The target was a bacterial DUF3310 domain-containing protein, possibly represented here by a single domain.

Target sequence: MVNNPPHYKDASGIECIEVTKHMQFCGGNCFKYLYRAGQKGDAVEDLKKAAWYAERAWIMSEVLNKEAMDGVRLVAKHRTGNIAQAMNFLAEDFWGMVEMRIKSEITRLENE

Starting minibinder sequence: MSEKEKLLEEMEELAEEIIELSDEIEELEESGNDDSEEAKEAEKRKRELKKKVFELERKVYGRR

All structures and outcomes below were computed, and none rests on a binding measurement.

## Step 1

The binder substitutions p.Leu8Glu and p.Glu12Lys gave a predicted binder comparable to the starting design, which was retained. Leu8 had packed against target Met100, and Glu12 against target Met97 while forming a salt bridge with Arg101. The replacements only grazed the methionines, suggesting that these first-helix contacts were dispensable.

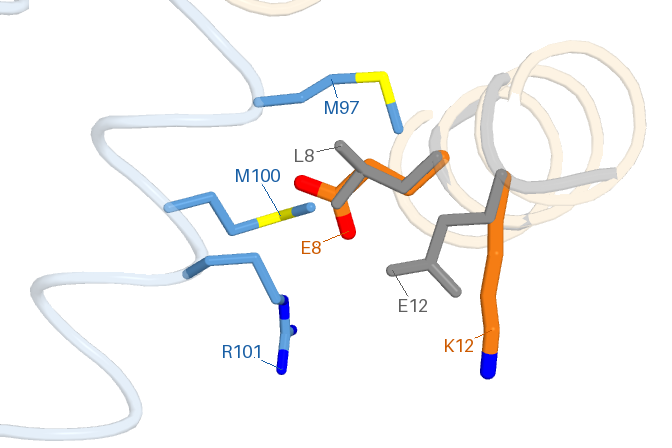
Substitutions p.Leu8Glu and p.Glu12Lys near target Met97, Met100 and Arg101, with old side chains gray, new ones orange and target residues blue. Only one of the repeated predictions is pictured each time, with dashes for its possible hydrogen bonds; the discussion ignores those that don't recur across predictions.

## Step 2

With p.Arg64His, the design was neither a better nor a poorer predicted binder, and Arg64 stayed. This terminal arginine had rested on target Trp58 and hydrogen-bonded to the Asp93 backbone. Histidine bonded to target Glu55 instead, apparently an even exchange.

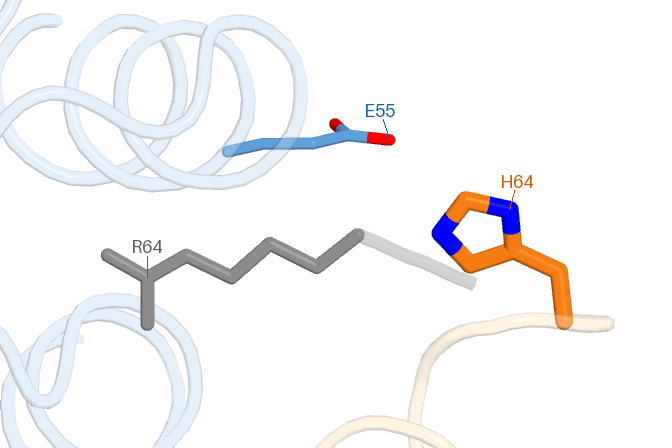
Substitution p.Arg64His near target Glu55, with the old binder overlaid on the new pose.

## Step 3

Introducing p.Ile18Trp produced a poorer predicted binder and was rejected. Ile18, in the first helix, had packed against target Glu92 and Phe94. Tryptophan also reached Phe89, but binder Ala15 lost contact with target Phe94, and other contacts along the helix shifted. The bulky ring may have disturbed a close fit.

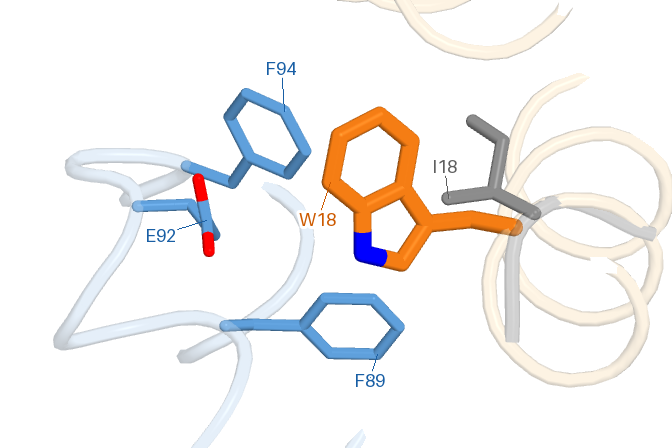
Substitution p.Ile18Trp beside target Phe89, Glu92 and Phe94.

## Step 4

The p.Glu57Tyr variant was a much poorer predicted binder and was discarded. From the second helix, Glu57 had packed against target Trp58 and Phe94 and hydrogen-bonded to the backbone of Gly96 and Met97. Tyrosine touched Trp58 and Gly96 without those bonds, and binder Tyr61 lost its own bond to target Gly96. The ring probably fitted poorly so near the target backbone.

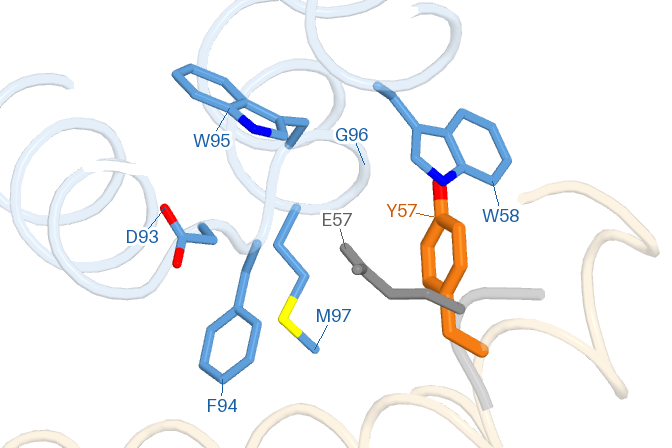
Substitution p.Glu57Tyr near target Trp58, Phe94, Gly96 and Met97.

## Step 5

Substitution p.Tyr61Phe yielded a better predicted binder, which became the best design so far. Tyr61, late in the second helix, had packed against target Trp58 and Gly96 and hydrogen-bonded to the Gly96 backbone. Phenylalanine gave up that bond but additionally reached Met97 and Met100, while binder Arg64 gained a bond to the target Trp58 backbone. Removing the hydroxyl may have let the ring settle better on this largely nonpolar patch.

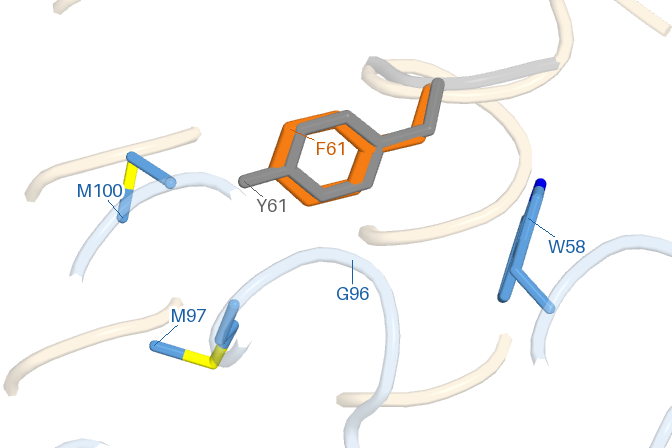
Substitution p.Tyr61Phe among target Trp58, Gly96, Met97 and Met100.

## Step 6

Together, p.Glu12Asp and p.Glu57Gly made a poorer predicted binder than the best design so far, and neither was kept. Asp12 lost the salt bridge to target Arg101, and Gly57 lost the backbone bonds and most of the packing. Glycine can also destabilize a helix, but neither substitution could be blamed individually.

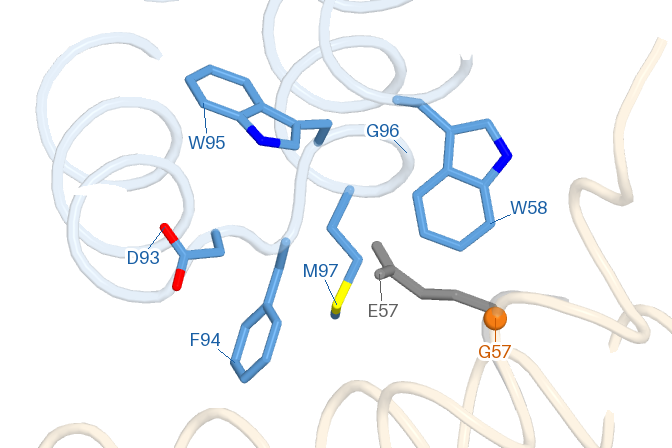
Substitution p.Glu57Gly near target Trp58, Phe94, Gly96 and Met97.

## Step 7

An essentially equivalent predicted binder resulted from p.Arg63Tyr, which was not adopted. In the binder's tail, Arg63 had formed a salt bridge with target Glu99, whereas tyrosine found no stable partner. That charge pair appeared to contribute little.

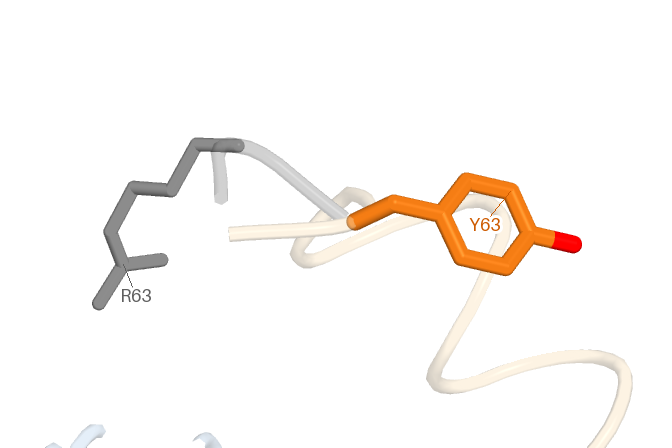
Substitution p.Arg63Tyr, with the old binder overlaid on the new pose and no target residue near enough to show.

## Step 8

With p.Met11Phe, the design became a far poorer predicted binder, so Met11 remained. This first-helix methionine had lain against target Met97. Phenylalanine added Phe94, but the binder's Glu12 lost its salt bridge to target Arg101, its Ala15 lost packing on Met97, and its Lys50 lost packing on Glu92. A rigid ring seemed to disrupt a site that accommodated a flexible chain.

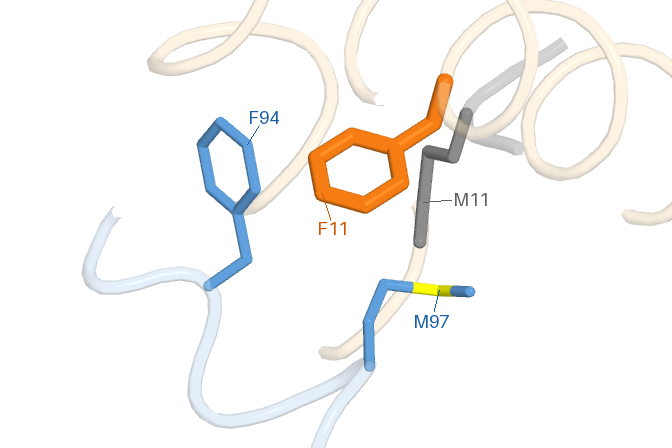
Substitution p.Met11Phe beside target Phe94 and Met97.

## Step 9

Combining p.Glu12Asn and p.Arg64Lys gave about as good a predicted binder as before, and both were set aside. Asn12 brushed the target without bridging to Arg101. Lys64 exchanged contacts with target Trp58 and Ile59 for a hydrogen bond to target Ser61. Both positions again appeared tolerant.

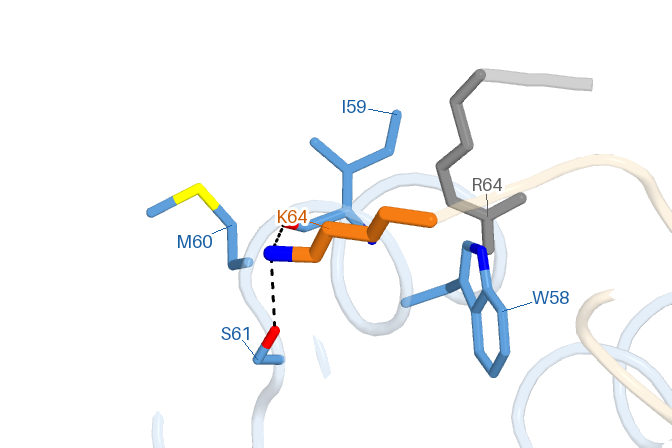
Substitution p.Arg64Lys near target Trp58, Ile59 and Ser61, with the old binder overlaid on the new pose.

## Step 10

The design carrying p.Glu26Asn was a poorer predicted binder and was dropped. Glu26, late in the first helix, had formed salt bridges with target Arg73 and Lys77. The shorter, neutral asparagine made only glancing contact with Arg73, suggesting that this basic patch needed an acidic partner. Binder Arg64 also lost its hold on target Trp58.

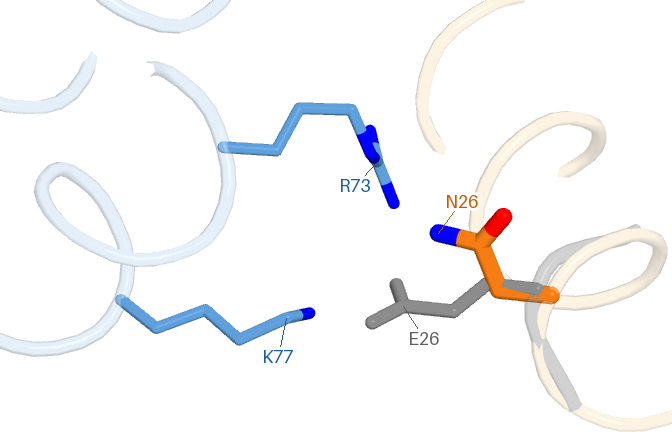
Substitution p.Glu26Asn facing target Arg73 and Lys77.

## Step 11

Pairing p.Glu12Trp with p.Lys50Arg left the design a similar predicted binder, and neither was carried forward. Trp12 traded the salt bridge for packing across target Gln85, Phe89, Met97 and Arg101. In the second helix, Arg50 preserved lysine's salt bridges to target Glu92 and Asp93, its bond to the Glu92 backbone and its packing on Phe94. Either long, positive side chain seemed to suit this acidic site.

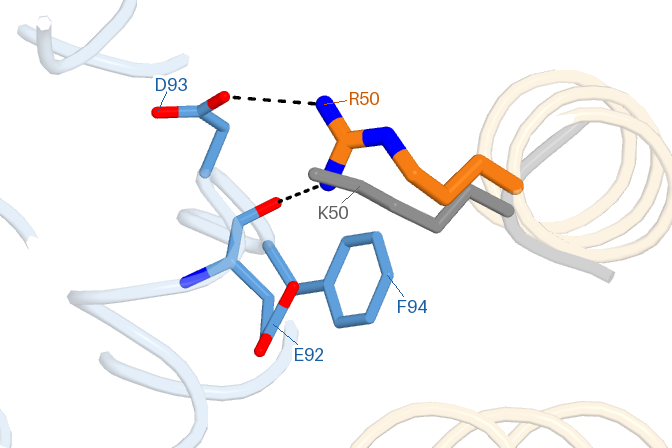
Substitution p.Lys50Arg beside target Glu92, Asp93 and Phe94.

## Step 12

Substitutions p.Ala15Met and p.Ile18Trp produced a much poorer predicted binder and were rejected. Ala15 had nestled against target Phe89, Phe94 and Met97, with Ile18 alongside on Glu92 and Phe94. The variant could not be placed reliably on the target. Crowding was plausible, although Trp18 had already been unfavorable alone and methionine's share was uncertain.

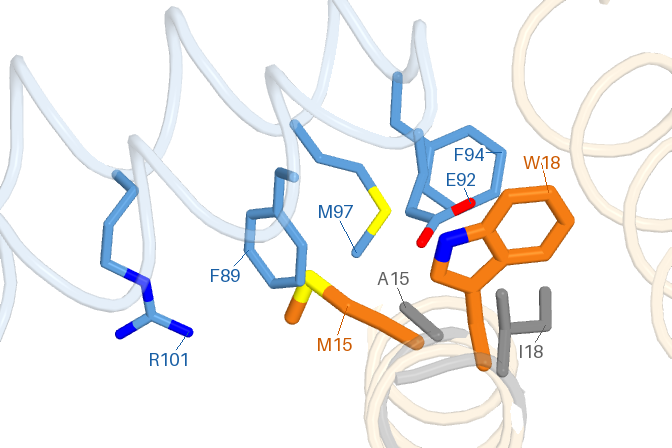
Substitutions p.Ala15Met and p.Ile18Trp near target Phe89, Glu92, Phe94 and Met97, with the variant overlaid on the earlier design's pose.

## Step 13

After p.Glu57Ser, the design was a roughly unchanged predicted binder, and Glu57 was retained. Serine packed only against target Trp58, which binder Arg58 now also engaged. The glutamate's backbone bonds therefore appeared expendable, making bulk the likelier explanation for the tyrosine result in step 4.

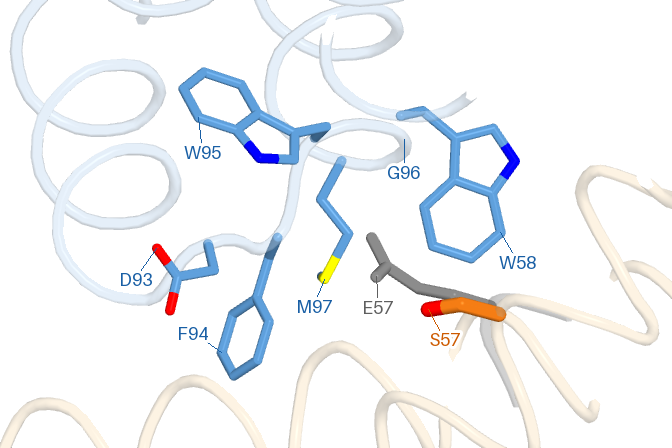
Substitution p.Glu57Ser near target Trp58, Phe94, Gly96 and Met97.

## Step 14

The second-helix pair p.Lys46Phe and p.Arg58His gave a far poorer predicted binder and was discarded. Lys46 had formed a salt bridge with target Glu92, while Arg58 had only skimmed target Trp58. No dependable binding arrangement emerged. Losing the charge opposite Glu92 may have mattered, but the two effects were not separated.

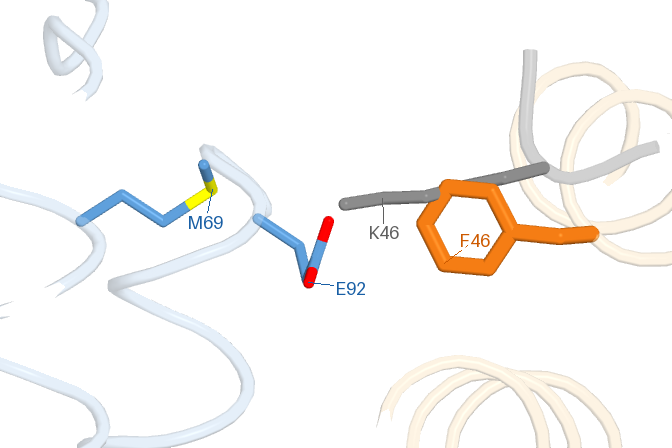
Substitution p.Lys46Phe near target Met69 and Glu92.

## Step 15

The p.Arg63Trp variant was an equally good predicted binder, within a small margin, and was not kept. Like tyrosine, tryptophan gave up the salt bridge to target Glu99 without forming a lasting contact. An aromatic ring apparently offered nothing at this tail position.

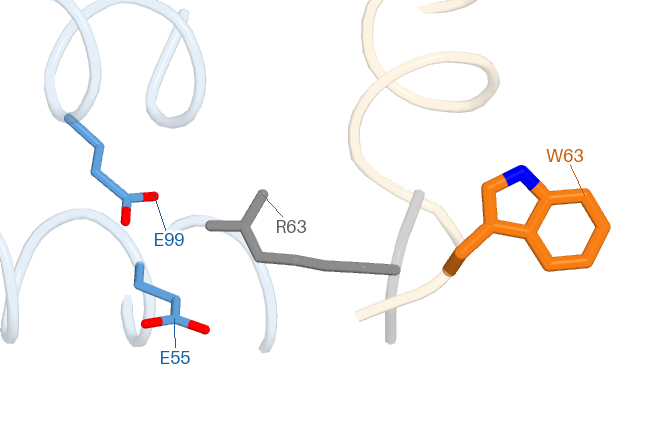
Substitution p.Arg63Trp near target Glu55 and Glu99.

## Step 16

Introducing p.Ala15Thr made the design a poorer predicted binder, so Ala15 stayed. Threonine retained packing on target Phe89 but lost Phe94 and Met97. Its larger, branched, polar side chain probably fitted this hydrophobic site less well than a methyl group, consistent with crowding in step 12.

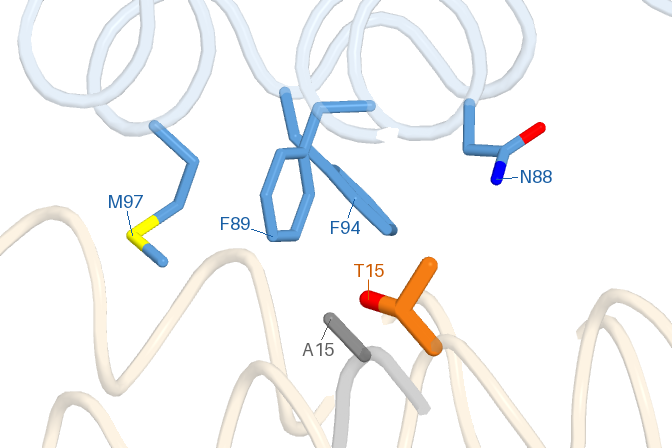
Substitution p.Ala15Thr among target Phe89, Phe94 and Met97.

## Step 17

With p.Asn33Lys and p.Arg63Asn, the design was a better predicted binder and became the best design so far. Position 33, in the loop between the helices, had no persistent target contact before or after. Asn63 released target Glu99, and binder Arg64 took over that salt bridge, leaving target Trp58. Binder Glu57 also stopped packing on Trp58. These contacts did not clearly explain the gain, and neither substitution could be credited alone.

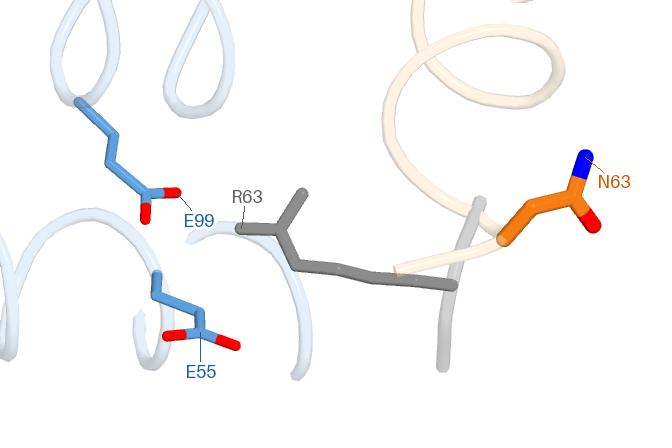
Substitution p.Arg63Asn near target Glu55 and Glu99.

## Step 18

Adding p.Glu16Phe and p.Arg58Lys gave a comparable predicted binder, and neither was adopted. Phe16 packed against target Phe89 from a first-helix position that had made no steady contact, while Lys58, like arginine, scarcely reached target Trp58. The extra aromatic contact brought no evident benefit.

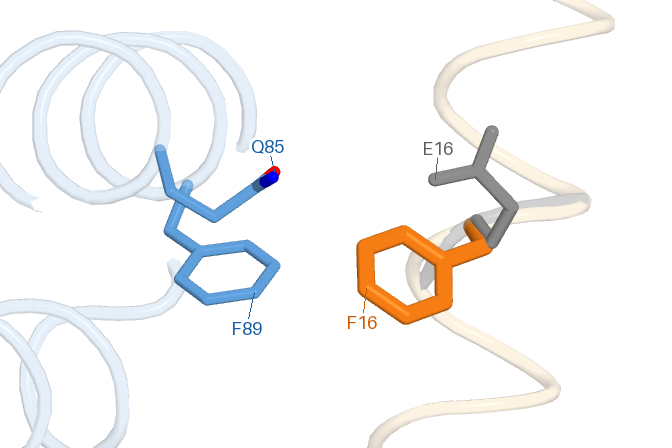
Substitution p.Glu16Phe near target Gln85 and Phe89.

## Final design and target preferences

The best design overall came from step 17 and carried p.Asn33Lys, p.Tyr61Phe and p.Arg63Asn. It was a better predicted binder than the starting design, with a confidently modelled interface.

Final sequence: MSEKEKLLEEMEELAEEIIELSDEIEELEESGKDDSEEAKEAEKRKRELKKKVFELERKVFGNR

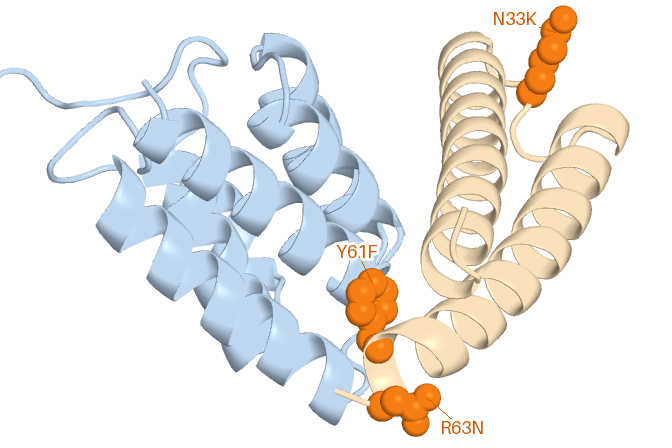
The final complex, with the target pale blue, the binder pale orange and side chains differing from the start shown as orange spheres.

The predictions favored a closely fitted hydrophobic core against target Phe89, Phe94 and Met97. On the binder, this meant flexible Met11, small Ala15 and aliphatic Ile18, supported by Ile19, Val53 and Phe54, which were not varied. At binder position 61, phenylalanine was preferred to tyrosine against target Trp58 and Gly96, although its additional methionine contacts did not persist in the final model.

Around the core, the predictions favored an acidic residue at binder position 26, facing target Arg73 and Lys77. Lysine or arginine suited position 50, opposite target Glu92 and Asp93, and keeping Lys46 appeared prudent on less direct evidence. Position 57 accepted glutamate or serine, while position 12 and the tail positions 63 and 64 tolerated varied side chains.

The changes to avoid, according to the predictions, were aromatic rings at binder positions 11, 18 and 57, enlargement of Ala15 and loss of the charge on Glu26. Additional contacts alone did not make a better predicted binder, particularly when they came at the expense of neighboring ones.